# Changing a minibinder against a GIY-YIG domain-containing protein

Our target is a GIY-YIG domain-containing protein: MEEKKETIQKNYTYILKCSDGTLYTGWTNDLTKRLKAHNDGRGARYTKTRRPVALAYYESFCSKEEAMRREYEIKHLTRKEKEKLIQNQKENPA

Our starting binder is: QSAEELMRELERLLEEAKRLSPEAEEAAESVRRAVKQGGGSAEVIEGSIRFLKIIIEEEKQQQ

Folding the sequences together gives this model.
């Protein structure tokens, strides 16, 4: 029996910094499991050969649709634009 | 923030996460391995601190 059904489900859009310096964008409804999977080599083909990965940026949402939409938007940003998101969050931590 | 200060904060957060649940402990161990694989770079440590804070917040919201 799962005691945690009453918890509001958070959804995340995130950017990982890979070991080769490249950036990977994704979304998830369970950031803990997802980041662990990436570093364990079960997260995505791209990150498997580029471990370790580091969480560089995240946004949280109440709905998965919002997180998925934001992932699409961020995935299509330039590297420079993604770096700006990362830097701004470093200067204004949640 | 010096690398030593980052490592102290990281270790503190790792211990906190470890006490919250078996799932958080597994994620914390994954973080420890990633930091070692990254050679102790400040960037990987900073990202790990960010991740650990999220793990801790999520676990507390599940209580």
């Amino acid at each position: 029996m799962e005691e945690k059904k009453e918890t509001i489900q958070k959804n995340y859009t995130y950017i990982l910094k890979c070991s080769d310096g490249t950036l990977y964008t994704g979304w998830t409804n369970d950031l803990t499991k997802r980041l662990k999977a990436h570093n364990d080599g079960r997260g995505a083909r791209y990150t498997k050969t580029r471990r370790p990965v580091a969480l560089a940026y995240y946004e949280s949402f109440c709905s998965k649709e919002e997180a998925m939409r934001r992932e699409y938007e961020i995935k299509h940003l330039t590297r420079k634009e993604k770096e700006k998101l990362i830097q701004n969050q470093k200067e204004n931590p949640a | 923030q010096s690398a030593e200060e980052l490592m102290r904060e990281l270790e503190r957060l790792l211990e906190e996460a470890k006490r919250l649940s078996p799932e958080a402990e597994e994620a914390a161990e994954s973080v420890r391995r990633a930091v070692k694989q990254g050679g102790g770079s400040a960037e990987v440590i900073e990202g790990s601190i960010r991740f650990l804070k999220i793990i801790i917040e999520e676990e507390k919201q599940q209580q």

Every structure here is computer-generated, and every effect on binding is predicted from those structures, not measured.

## 1. Binder positions 34 and 37

Once we change alanine 34 to phenylalanine and glutamine 37 to threonine, predicted binding becomes far weaker than for the starting design, our first reference. Both sit on helix 2, where Ala34 grazes the target's Asn39 and Pro52, and Gln37 rests against that proline. The variant has no reliable placement on the target. Perhaps the ring crowds this spot, or threonine reaches too little.

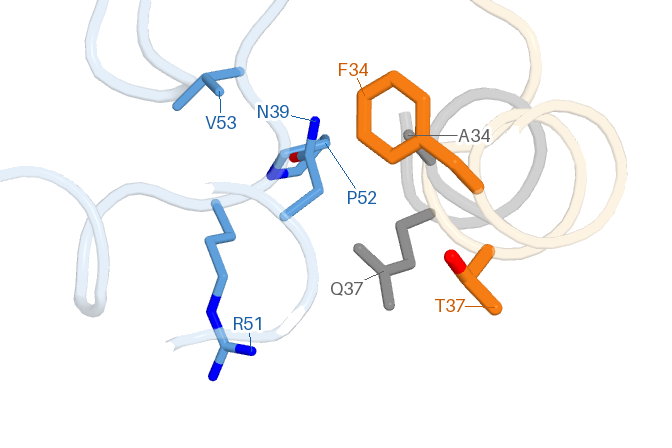
Alanine 34 to phenylalanine and glutamine 37 to threonine, with old side chains gray, new ones orange, and target residues, including Asn39 and Pro52, blue. Here and below, any dashes link polar atoms that lie close in one sampled model; the text goes by what most predictions agree on, which may be fewer bonds.

## 2. Binder positions 58 and 62

Changing glutamate 58 to leucine and glutamine 62 to valine is expected to weaken binding greatly. On helix 3, Glu58 hydrogen-bonds to the target's Tyr12, while Gln62 only brushes its Thr7. No convincing complex emerges. Leucine cannot make that hydrogen bond, which may be the trouble.

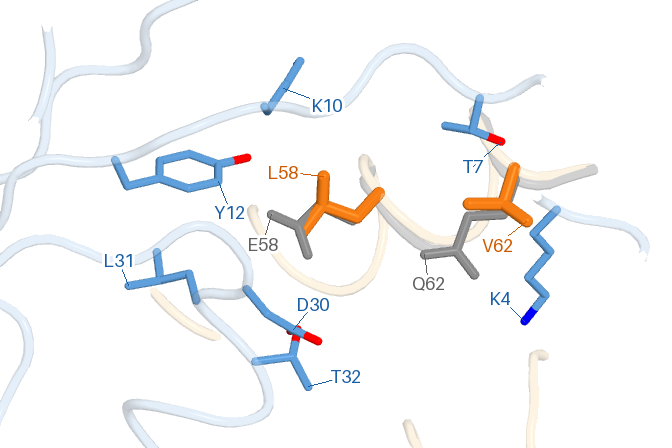
Glutamate 58 to leucine and glutamine 62 to valine, overlaid on the reference pose near target Thr7 and Tyr12.

## 3. Binder positions 38 and 47

What changing glycine 38 to methionine and glycine 47 to leucine does, basically, is reduce predicted binding sharply. Gly38 lies by the target's Pro52, and Gly47 by its Ala54 and Leu55. The variant's placement is uncertain. Glycine lets a helix approach closely, so bulk may hold the partners apart.

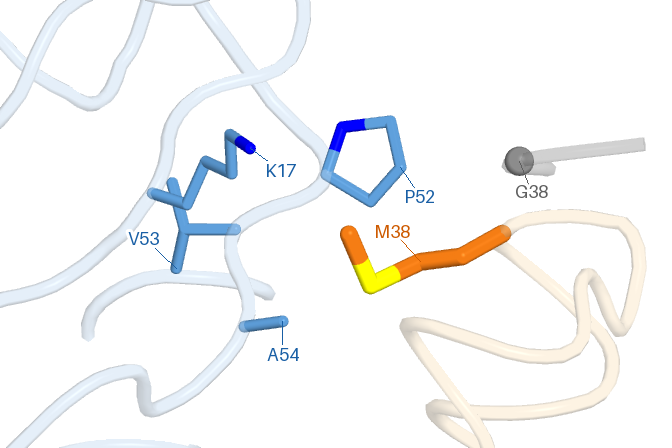
Glycine 38 to methionine, near target Pro52, Val53 and Ala54.

## 4. Binder positions 33 and 62

Bearing the changes arginine 33 to glutamate and glutamine 62 to serine, the binder is predicted to bind far less strongly. Arg33 forms a salt bridge with the target's Asp40, whereas Gln62 is peripheral. We get no dependable complex to inspect, but two facing acids would plausibly repel.

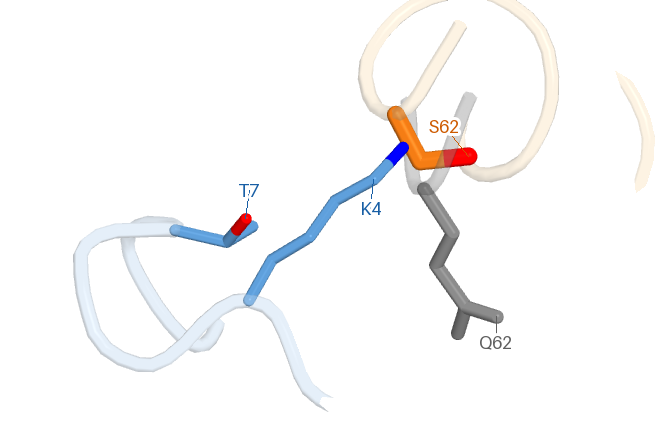
Glutamine 62 to serine, with target Lys4 and Thr7.

## 5. Binder positions 26 and 37

The variant changing glutamate 26 to aspartate and glutamine 37 to asparagine, modelled with the target, is seemingly a weaker binder. Asp26 actually adds a salt bridge to the target's Lys36, but the shorter Asn37 hardly reaches its Pro52. The lost packing may outweigh the new charge pair.

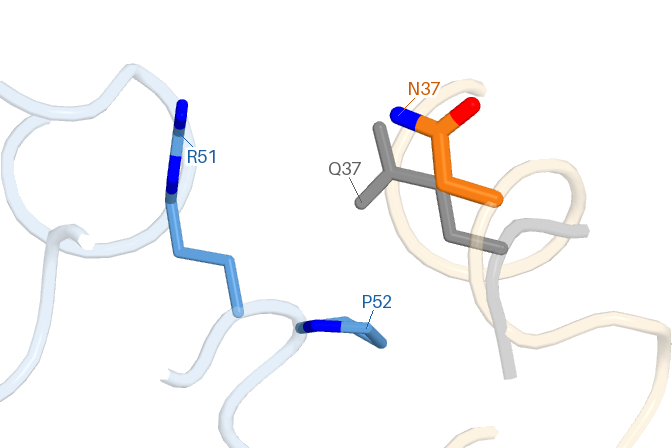
Glutamine 37 to asparagine, beside target Arg51 and Pro52.

## 6. Binder positions 38 and 47

Once we change glycine 38 to isoleucine and glycine 47 to tyrosine, we get a much weaker predicted binder. The glycines' light contacts with target Pro52, Ala54 and Leu55 give way to no trustworthy arrangement. Crowding again seems likely, though we cannot say at which position.

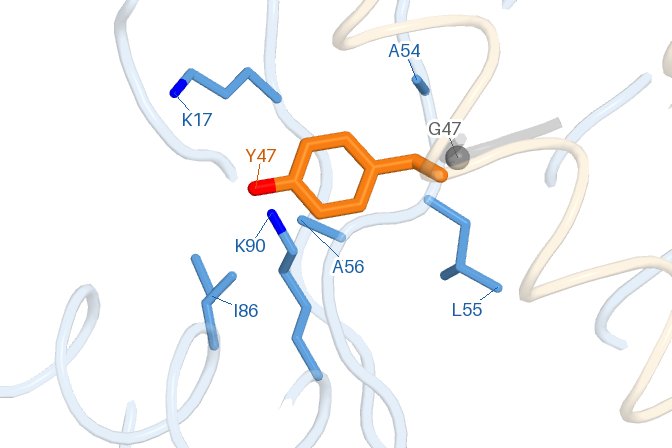
Glycine 47 to tyrosine, near target Ala54, Leu55 and Ala56.

## 7. Binder positions 34 and 37

Changing alanine 34 to asparagine and glutamine 37 to arginine is expected to improve binding. Where alanine scarcely touched, Asn34 hydrogen-bonds to the target's Asn39 and Val53 backbone. Arg37 keeps the packing against target Pro52, bonds to the Asn39 backbone, and lies against Arg51 despite their shared charge. This patch seems to suit hydrogen bonding and reach better than the earlier phenylalanine and threonine. We carry both changes into a new reference.

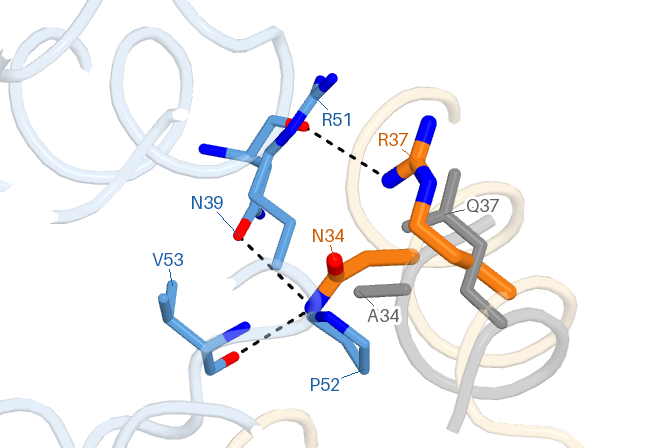
Alanine 34 to asparagine and glutamine 37 to arginine, with target Asn39, Arg51, Pro52 and Val53.

## 8. Binder positions 50 and 51

What changing arginine 50 to glutamate and phenylalanine 51 to tyrosine does is cut predicted binding severely. Arg50 donates a hydrogen bond to the target's Leu55 backbone, which glutamate cannot replace. Tyr51 still sits against target Thr32 and Leu35, and even adds a backbone hydrogen bond. So suspicion falls on position 50, although the changes come together.

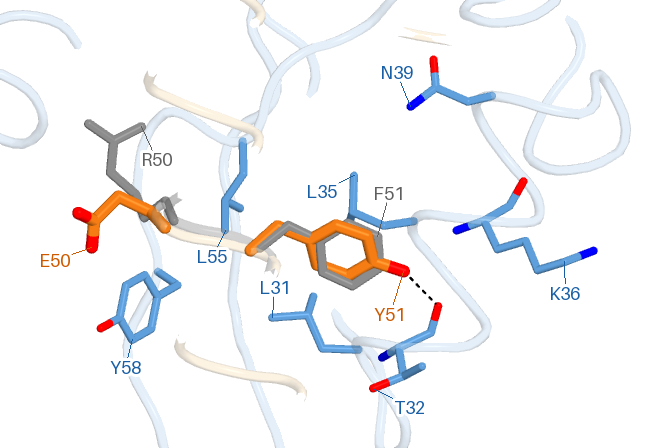
Arginine 50 to glutamate and phenylalanine 51 to tyrosine, with target Thr32, Leu35 and Leu55.

## 9. Binder positions 43 and 62

Bearing the changes glutamate 43 to aspartate and glutamine 62 to alanine, the binder is predicted to bind more strongly. Asp43 preserves the salt bridge to target Lys17, and position 62 has no lasting contact before or after. Meanwhile, the binder's Glu46 gains a salt bridge to target Lys90, which may explain the improvement. This becomes our reference.

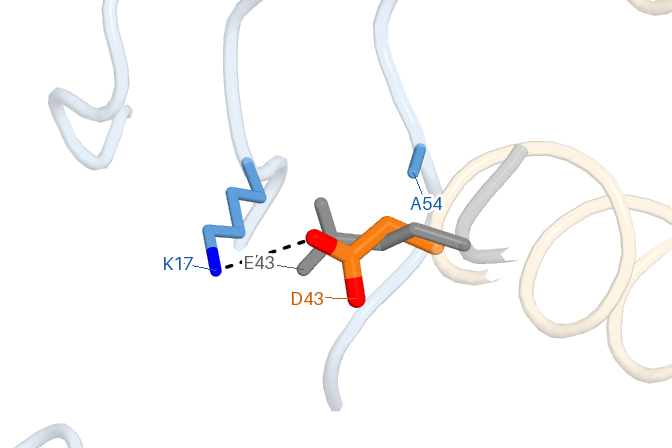
Glutamate 43 to aspartate, beside target Lys17 and Ala54.

## 10. Binder positions 44 and 57

The variant changing valine 44 to methionine and glutamate 57 to arginine, modelled in complex, is seemingly a stronger binder. The longer Met44 extends valine's packing from target Pro52 to Ala54. Glu57 only skims target Lys10, whereas Arg57 hydrogen-bonds to target Tyr12. These gains apparently outweigh helix 2 losing its bonds to target Asp40 and the hydrogen bond from Asn34 to target Asn39. Both changes join the reference.

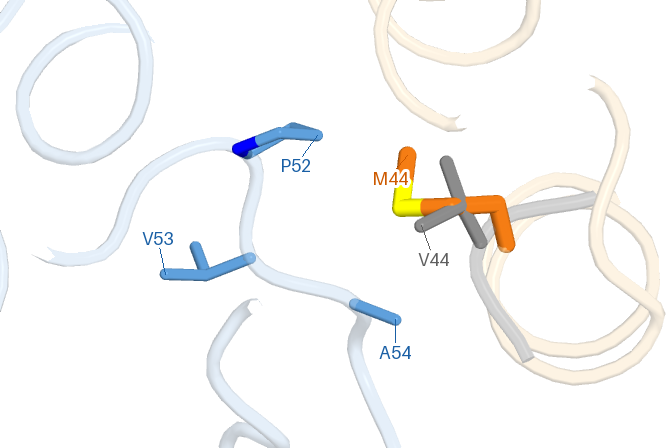
Valine 44 to methionine, with target Pro52, Val53 and Ala54.

## 11. Binder positions 50 and 51

Once we change arginine 50 to lysine and phenylalanine 51 to aspartate, computed binding becomes far weaker. In the reference, Arg50 lies along the target's Leu55, Ala56 and Tyr58, and Phe51 nestles among its Leu31, Leu35 and Leu55. The variant finds no convincing fit, probably in part because burying a charge among leucines is costly.

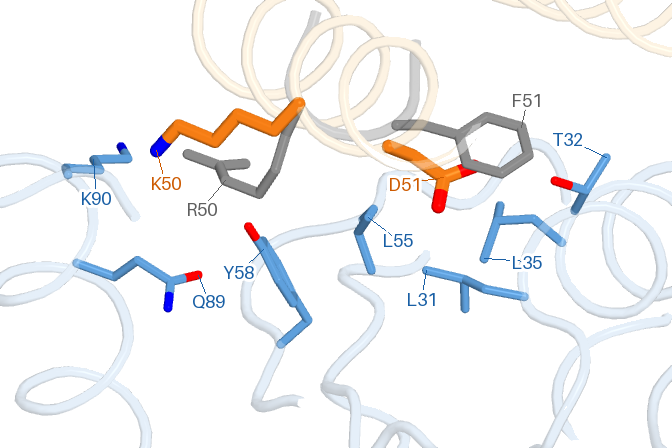
Arginine 50 to lysine and phenylalanine 51 to aspartate, overlaid on the reference pose near target Leu31, Leu35 and Leu55.

## 12. Binder positions 26 and 61

Changing glutamate 26 to tyrosine and glutamine 61 to lysine is expected to weaken binding greatly. Tyr26 still touches target Lys36 but cannot form glutamate's salt bridge, and position 61 stays marginal. Elsewhere, the binder's Phe51 and Glu58 lose their packing against target Leu31 and Tyr12, respectively. These losses may add up.

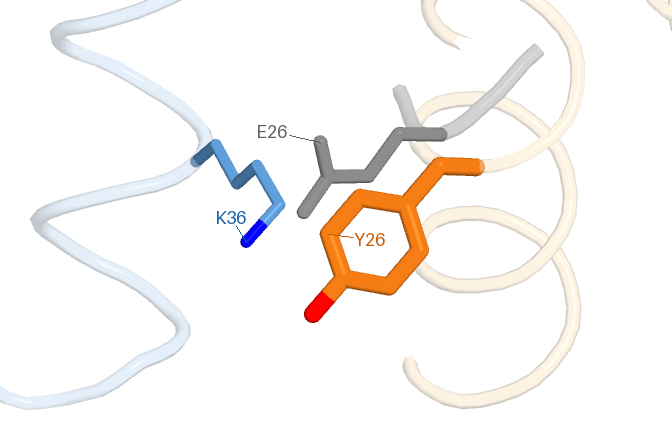
Glutamate 26 to tyrosine, beside target Lys36.

## 13. Binder positions 34 and 54

What changing asparagine 34 to glutamine and isoleucine 54 to tryptophan does, basically, is leave predicted binding about as it was. Gln34 still meets target Asn39. Trp54 keeps isoleucine's contacts with target Tyr12, Leu31 and Tyr58, adding a hydrogen bond to Tyr12. The binder's Arg50 gains hydrogen bonds too, but its Glu26 leaves target Lys36, so gains and losses may cancel. We keep the reference.

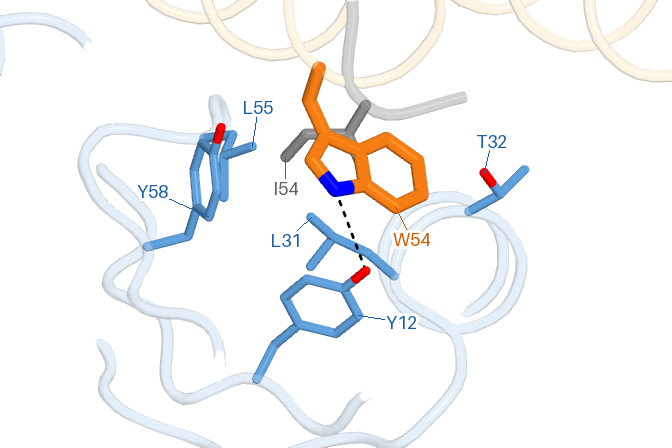
Isoleucine 54 to tryptophan, among target Tyr12, Leu31 and Tyr58.

## 14. Binder positions 47 and 51

Bearing the changes glycine 47 to tryptophan and phenylalanine 51 to methionine, the binder is predicted to bind far less strongly. No reliable complex appears. Tryptophan probably lacks room beside target Leu55, and methionine may fill the target's leucine patch less well than a flat ring.

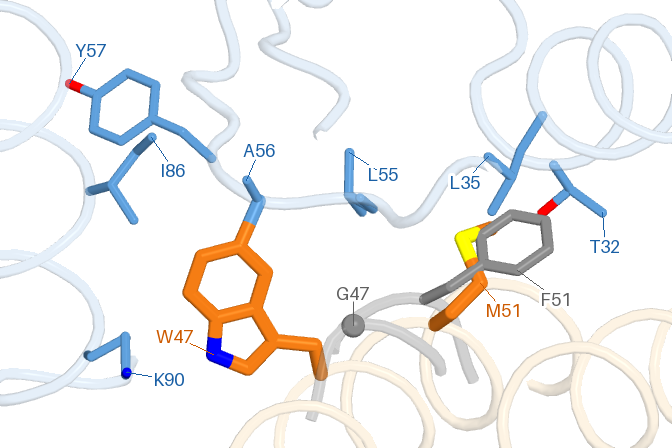
Glycine 47 to tryptophan and phenylalanine 51 to methionine, near target Leu35, Leu55 and Ala56.

## 15. Binder positions 30 and 38

The variant changing serine 30 to asparagine and glycine 38 to alanine, modelled with the target, seems little different as a binder. Position 30 still only grazes target Lys36, and position 38 target Pro52, so a methyl group apparently fits there. The binder's Glu26 again loses its salt bridge without a net cost, suggesting that this loss alone doesn't explain variant 12. The reference stays.

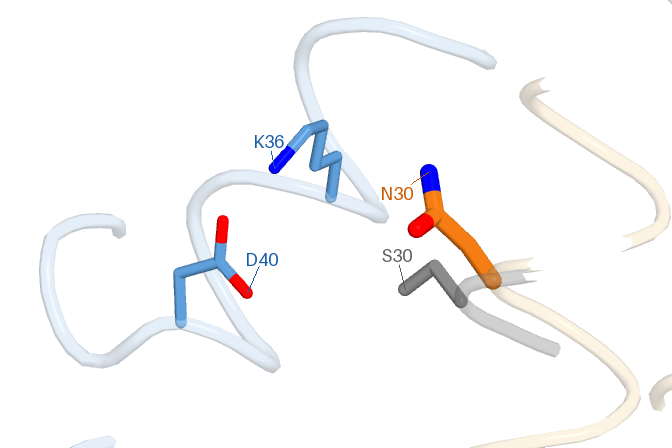
Serine 30 to asparagine, with target Lys36 and Asp40.

## 16. Binder positions 23 and 55

Once we change glutamate 23 to phenylalanine and isoleucine 55 to lysine, the binder becomes weaker in prediction. Phe23 removes a negative charge near target Asp30 but makes little contact, while Lys55 gives up isoleucine's packing against target Thr32. Placing a charge at that packing site may cost more than the relieved repulsion returns. Neither change is kept.

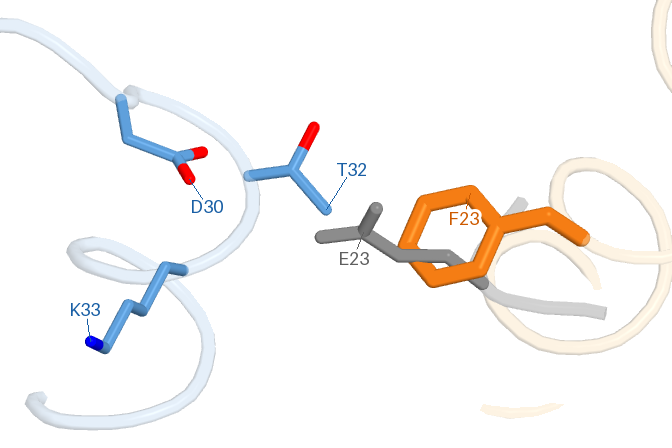
Glutamate 23 to phenylalanine, near target Asp30, Thr32 and Lys33.

## What this target wants

Our best design is variant 10, predicted to bind far better than the start. It carries Asn34, Arg37, Asp43, Met44, Arg57 and Ala62.

Its sequence is: QSAEELMRELERLLEEAKRLSPEAEEAAESVRRNVKRGGGSADMIEGSIRFLKIIIREEKQAQ

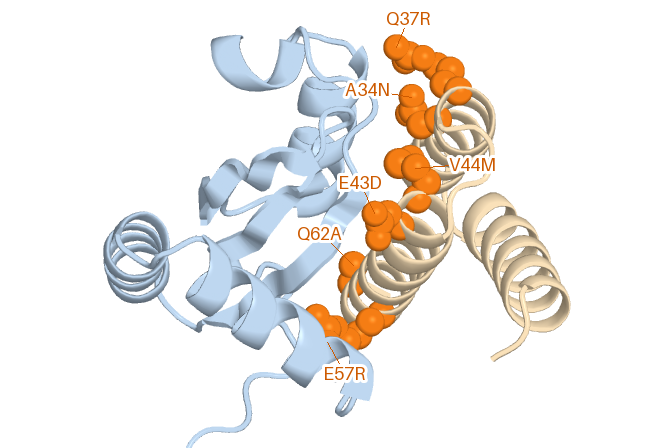
The final complex, with the target pale blue, the binder pale orange, and side chains that differ from the start as orange spheres.

The predictions favor a hydrophobic core on binder helix 3: Phe51 among the target's leucines, isoleucine or tryptophan at 54 against its Tyr12 and Tyr58, and Ile55 against its Thr32. Around that core, they favor Arg50 bonding to the target's Leu55 backbone, Arg57 and Glu58 bonding to its Tyr12, and acids at 43 and 46 facing its Lys17 and Lys90. Near the target's Asn39 and Pro52, they favor an amide at 34, arginine at 37 and methionine at 44. The best design also retains Glu26 opposite target Lys36.

They argue against bulky residues in place of the binder's two glycines, especially Gly47, against acids at 50 or 51, and against shortening position 37. Every variant carries two changes, though, so each preference at a single position remains an inference.